The target is a SET domain-containing protein from the Terrabacteria group.

Target sequence: MRIIYIKDTGKYGRGIYAACDIKKGEFIEEAPLIVIPKDEWKQMRKSILSNYVFQWGEHKAIALGYGSLYNHSYTPNARYHTNVDNCTILFYAFSDIKTGDEITVNYNGDPYDNSPLWFDVID

Starting minibinder: NRELTPDEALLLNAQRLIEAGWTVSESTLEDMADVAYYILEGENPSPEEKARMVRAAREGLEASQ

A model of the two together, with the target as the first chain:
Amino acid sequence: MRIIYIKDTGKYGRGIYAACDIKKGEFIEEAPLIVIPKDEWKQMRKSILSNYVFQWGEHKAIALGYGSLYNHSYTPNARYHTNVDNCTILFYAFSDIKTGDEITVNYNGDPYDNSPLWFDVID
Amino acid sequence: NRELTPDEALLLNAQRLIEAGWTVSESTLEDMADVAYYILEGENPSPEEKARMVRAAREGLEASQ
């Protein structure tokens, strides 16, 4: 059974929402990546993809599943961490998440990192 | 409704990865232990605590096979 779903609120576009209660520390999703080599990214960086990429060493990556669709918050209820072994990104609940809540991450990676987002590829 | 411990979170999360068809190497367990401990305790685990968590998770995974 899927514990998350996409919802388009119209105001902020699409977001990812909890279909059930999720406990702090609990795994949410492992999203497989398409890795974009640094040299290929040079040719694509002026595309819409720049709004959805993650850092992957010196390369970029697009997350499949719902992985590239989580919205940013400086007070997130989730966080992500790369899994090099599987070439994926793992999403975890950073706080208790109730059914119907939007699930958000800090695009800086660390939930406590208040750095401005201008140096990241963000919506 | 109580908070998960880092050990409970690690085992639960590893079991879910396996159920989803992913492999869970020692390196993956170490990374997952770091994340679970950081979320639940607010700090990074010591190398000794991480090693203990990983051993406990491996034992739990073996017991569920």

Every structure here is computed, and the effect of each mutation is inferred from those predictions rather than measured.

Quick check on changing the binder's alanine 20 to arginine: gain, loss or wash? A predicted gain. Ala20, in the first helix, has no steady contact with the target, whereas the longer arginine reaches the target's Phe27. Laying its side chain against that ring probably buries a little more surface. This mutant becomes the current lead.

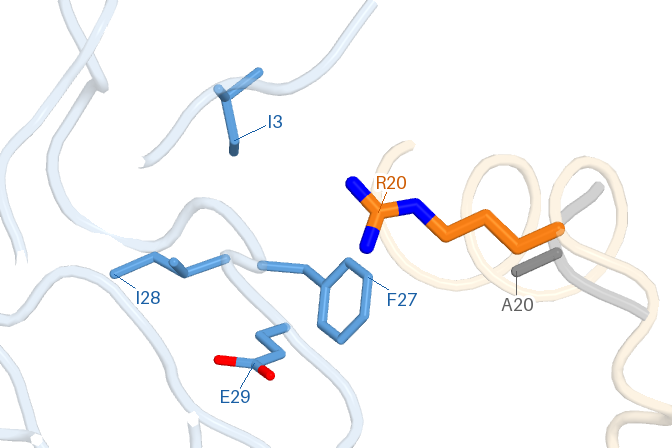
Alanine 20 to arginine near the target's Phe27 and Ile28, with the old side chain gray, the new one orange and target residues blue. Each close-up shows one of several predicted models, with close polar atoms joined by dashes; only those that persist from model to model count as bonds in the text.

Does combining glutamate 3 to lysine, leucine 17 to methionine and tyrosine 38 to phenylalanine weaken or strengthen the association? It is predicted to weaken it. Binder position 3 loses its salt bridge to the target's Lys24. Met17 keeps the target's Phe27 but trades Glu30 for Leu90, and Phe38 leaves the target's Tyr112 and only grazes Arg79. The charge reversal is a plausible culprit, but the three effects can't be separated. The current lead stays.

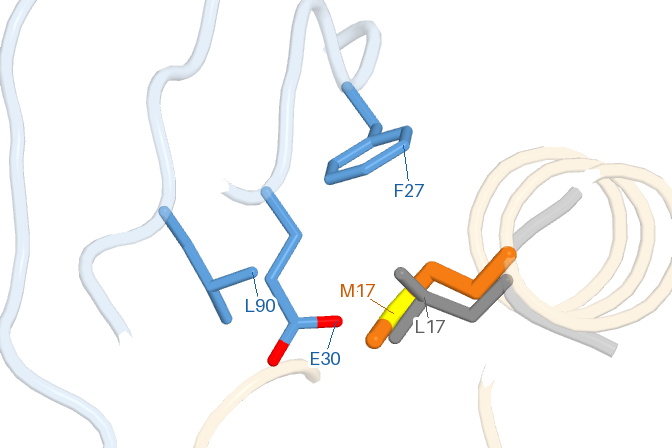
Leucine 17 to methionine, with the target's Phe27, Glu30 and Leu90.

After aspartate 31 to lysine, does the binder attach better than before? No, it is predicted to attach far less well. Both side chains sit against the target's His81 from the second helix, so the contacts don't explain the drop. Perhaps a short acid suits the histidine better than a long, positive side chain does.

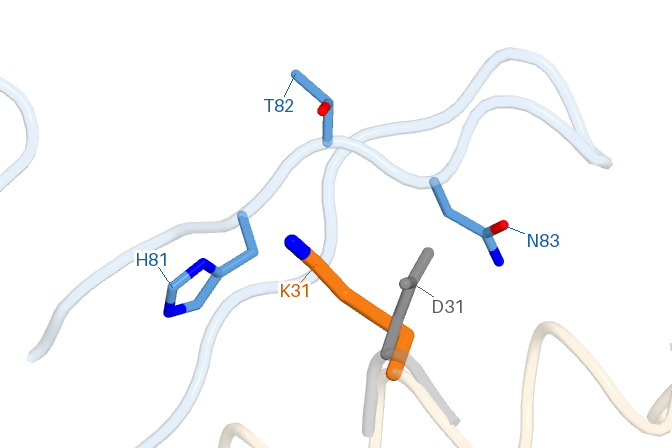
Aspartate 31 to lysine, with the target's His81, Thr82 and Asn83.

Does arginine 20 to phenylalanine disrupt the association? Yes, badly, in the prediction. Phe20 still meets the target's Phe27, so touching that ring isn't enough. Arginine's flexibility, or its positive charge near the target's acidic residues, may be what counts.

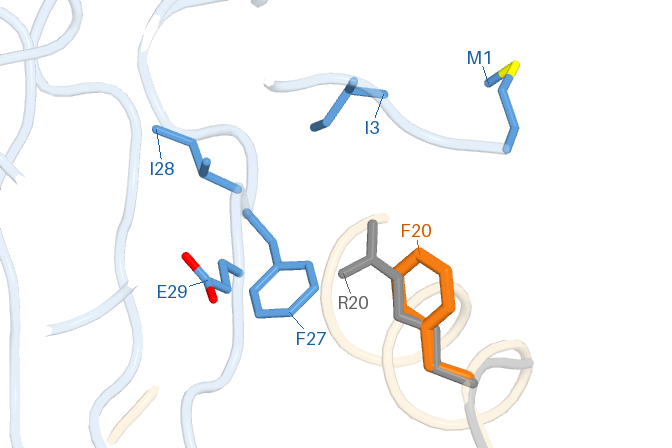
Arginine 20 to phenylalanine, with the target's Ile3, Phe27 and Glu29.

Would aspartate 31 to alanine compromise the binder's hold? Yes, the expected loss is large, and the mutant can't be placed reliably on the target. With lysine also faring poorly, the site beside the target's His81 seems to want something aspartate supplies, possibly its charge.

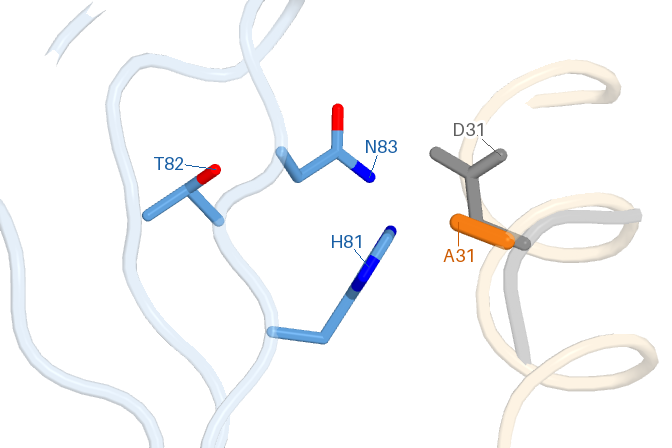
Aspartate 31 to alanine, with the target's His81, Thr82 and Asn83.

How about leucine 10 to valine, tryptophan 22 to tyrosine and leucine 40 to phenylalanine together: gain, loss or wash? A computed gain. Binder position 10 has no steady target contact either way. In the loop between the helices, Tyr22 keeps the target's Glu30 and meets Asn86 in place of Pro32 and Thr88. Phe40, in the second helix, covers the target's Gly25 as well as Lys24, and glycine's exposed backbone plausibly suits a flat ring.

Elsewhere, the binder's Asn1 gains a hydrogen bond to the target's Lys23, while its Ser27 loses one to Asp85 and its Ile39 slips off Tyr92. No single mutation can take the credit, and all three join the current lead.

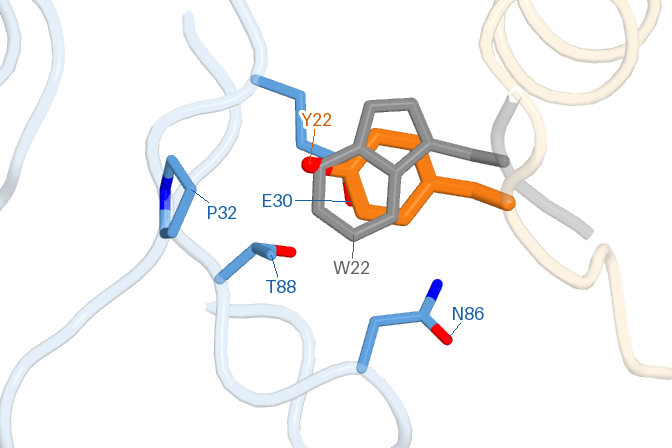
Tryptophan 22 to tyrosine, with the target's Glu30, Pro32, Asn86 and Thr88.

Does leucine 4 to isoleucine weaken or strengthen the association? It strengthens it, as modelled. Leu4, in the binder's opening loop, rests on the target's Lys23, while Ile4 only brushes Lys23, Lys24 and Glu26.

The benefit may be indirect. The binder's Arg16 gives up its salt bridge to the target's Glu26, hydrogen bonds to the backbone of Phe27 and Ile28, and leans on Glu30. That seems to outweigh also losing the new Asn1 hydrogen bond and the contact between the binder's Leu12 and the target's Glu26. Ile4 is carried forward.

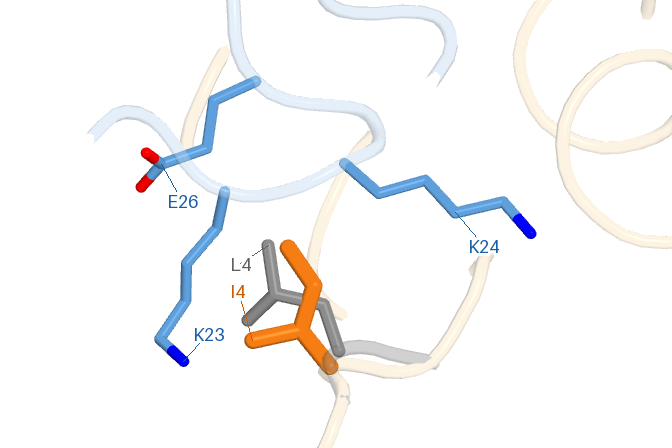
Leucine 4 to isoleucine, with the target's Lys23, Lys24 and Glu26.

With isoleucine 4 to leucine, alanine 9 to leucine and asparagine 13 to glutamine, does the binder attach better? No, predicted attachment is far poorer, with no dependable binding position. In the current lead, Ala9 sits against the target's Gly25, and Asn13 hydrogen bonds to the backbone of Gly25 and Phe27. Longer side chains could crowd this close fit along the first helix, though the blame can't be divided.

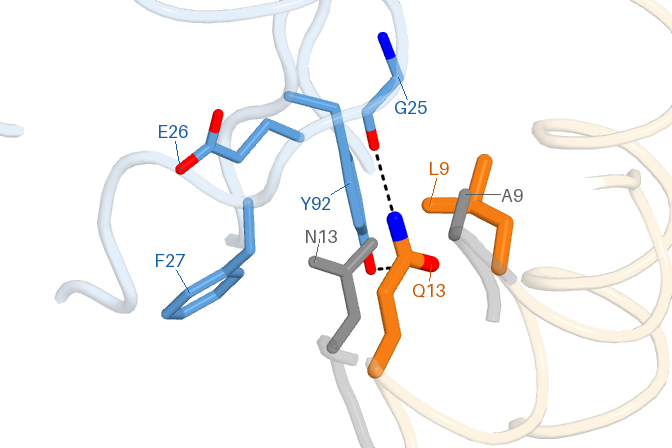
Asparagine 13 to glutamine and alanine 9 to leucine, with the target's Gly25, Glu26 and Phe27.

Do tyrosine 22 to glycine, threonine 23 to proline and isoleucine 39 to alanine together disrupt the association? Yes, the predicted disruption is severe, and the binder's placement becomes uncertain. Glycine removes the ring that lies on the target's Glu30, Asn86 and Thr88. Proline may disturb the backbone hydrogen bond from the binder's Thr23 to the target's Asn86. Alanine can hardly fill the space Ile39 occupies among the target's Lys24, Gly25, Arg79, Tyr92 and Phe94. Any of these could matter.

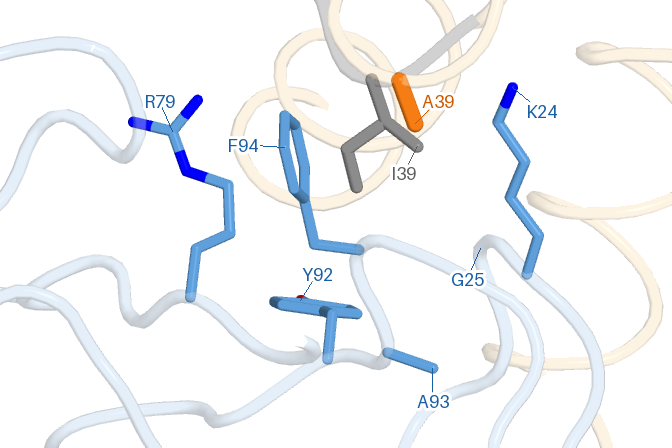
Isoleucine 39 to alanine, with the target's Lys24, Gly25, Arg79, Tyr92 and Phe94.

Would tyrosine 22 to tryptophan compromise the hold? Yes, it is expected to loosen greatly, even though this restores the starting residue. Both rings touch the target's Glu30, Asn86 and Thr88. However, the binder's Arg16 returns to the target's Glu26, losing Glu30 and its hydrogen bond to Ile28, and the binder's Ala9 leaves Gly25. In this background, the bulkier ring may unsettle the first helix.

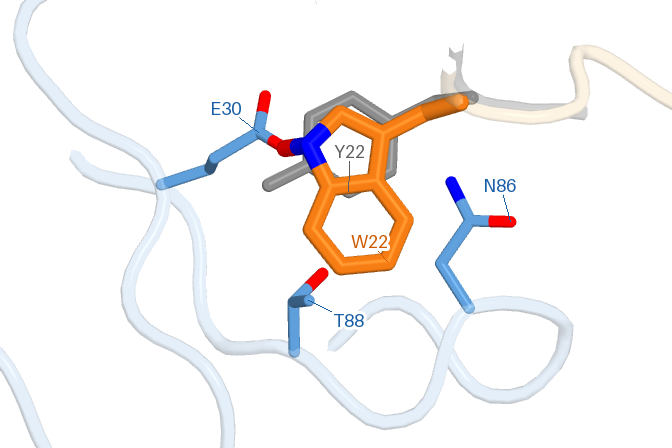
Tyrosine 22 to tryptophan, with the target's Glu30, Asn86 and Thr88.

Is valine 35 to tyrosine a gain, a loss or a wash? A large predicted loss, with no trustworthy model of the complex. Val35 tucks between the target's His81 and Tyr92, where a big ring probably doesn't fit.

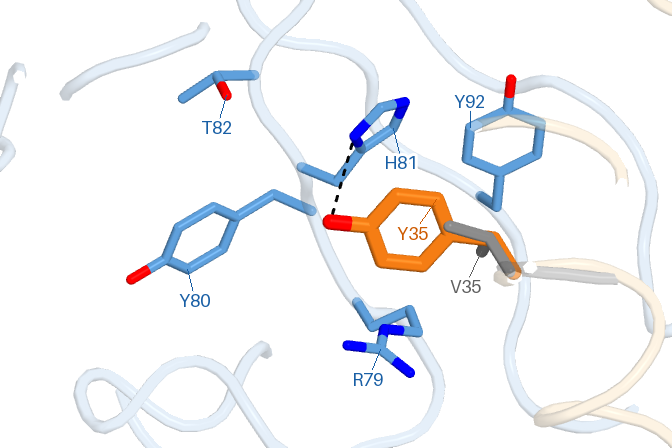
Valine 35 to tyrosine, with the target's Arg79, His81 and Tyr92.

Does glutamate 3 to serine weaken or strengthen the association? The prediction is that it weakens it. Short, neutral serine loses the salt bridge to the target's Lys24 and finds no lasting replacement. This single mutation supports the idea that the earlier lysine mutant suffered partly from losing the same charge pair.

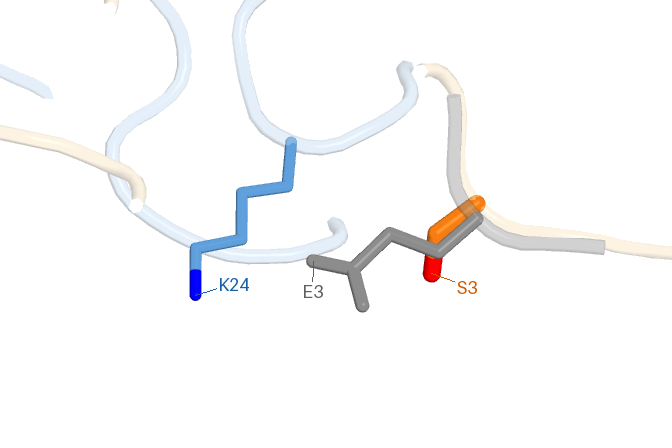
Glutamate 3 to serine, with the target's Lys24.

Does aspartate 31 to alanine, now made in the current lead, help the binder attach? No, it is again predicted to attach far less well and has no reliable placement. The mutations adopted since don't appear to make the aspartate beside the target's His81 dispensable.

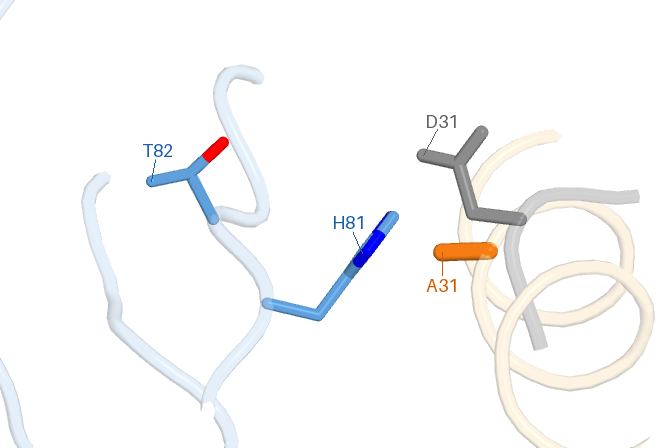
Aspartate 31 to alanine, with the target's His81 and Thr82.

Does phenylalanine 40 to tyrosine disrupt the association? Yes, the computed damage is heavy, and no convincing bound arrangement emerges. The only addition is a hydroxyl. It may be too bulky or too polar where the ring meets the target's Lys24 and Gly25, but no contacts are available to confirm that.

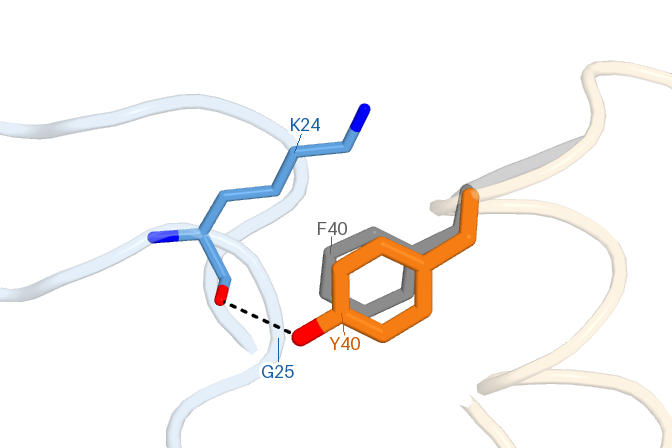
Phenylalanine 40 to tyrosine, with the target's Lys24 and Gly25.

Would asparagine 13 to isoleucine, isoleucine 39 to alanine and phenylalanine 40 to glutamate compromise the hold? Yes, a far weaker hold is predicted, and the binder's position is unresolved. Isoleucine can't make Asn13's side-chain hydrogen bonds, and the other two mutations strip away nonpolar surface. All three positions face the target's Gly25, so the losses may compound, but their shares are unknown.

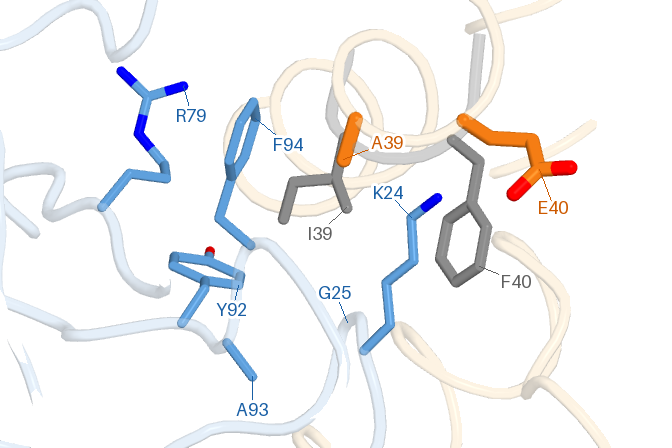
Isoleucine 39 to alanine and phenylalanine 40 to glutamate, laid onto the current lead's pose, with the target's Lys24, Gly25, Arg79, Tyr92 and Phe94.

And serine 25 to proline: gain, loss or wash? A large loss in predicted binding. Ser25, in the loop between the helices, hydrogen bonds to the target's Asp85, while proline can only rest against it. The binder's Arg16 also swaps its backbone hydrogen bonds and Glu30 contact for the old Glu26 salt bridge. Renewed contacts from the binder's Leu12 and Arg20 apparently don't compensate.

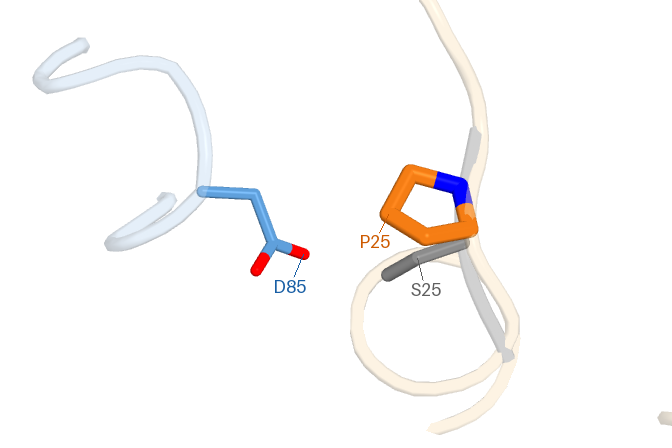
Serine 25 to proline, with the target's Asp85.

The best design overall carries leucine 4 to isoleucine, leucine 10 to valine, alanine 20 to arginine, tryptophan 22 to tyrosine and leucine 40 to phenylalanine. It is predicted to bind far better than the start, with a confidently modelled interface.

Final minibinder: NREITPDEAVLLNAQRLIERGYTVSESTLEDMADVAYYIFEGENPSPEEKARMVRAAREGLEASQ

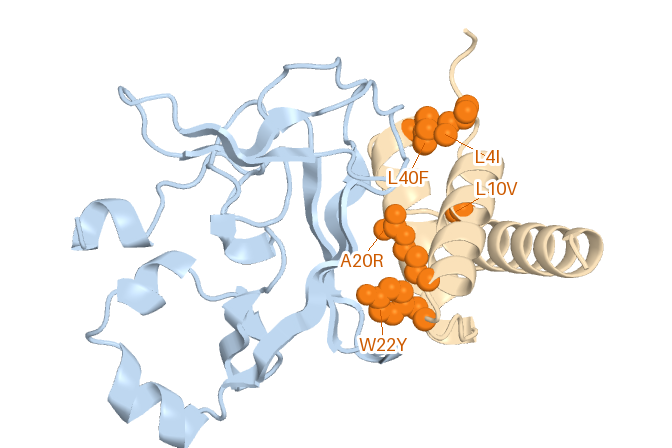
The final complex, with the target pale blue, the binder pale orange and side chains that differ from the start as orange spheres.

So what does this target want? Along its stretch from Lys23 to Glu30, the predictions favor charge pairing and backbone hydrogen bonds. The binder's Glu3 pairs with Lys24, its Arg16 and Arg20 end up pairing with Glu30, and its Asn13 and Arg16 bond to the target's backbone. Isoleucine at binder position 4 and tyrosine at 22 seem to support that arrangement.

Around the target's Asn83 and Asp85, the modelled interface relies on the small hydroxyl side chains of the binder's Ser25, Ser27 and Thr28. The second helix does best with Asp31 beside the target's His81, a compact Val35 between His81 and Tyr92, and nonpolar Ile39 and Phe40 over Lys24 and Gly25.

The predictions argue against removing the binder's acids at 3 and 31, putting phenylalanine at 20 or proline at 25, and enlarging the side chains at 22, 35 or 40.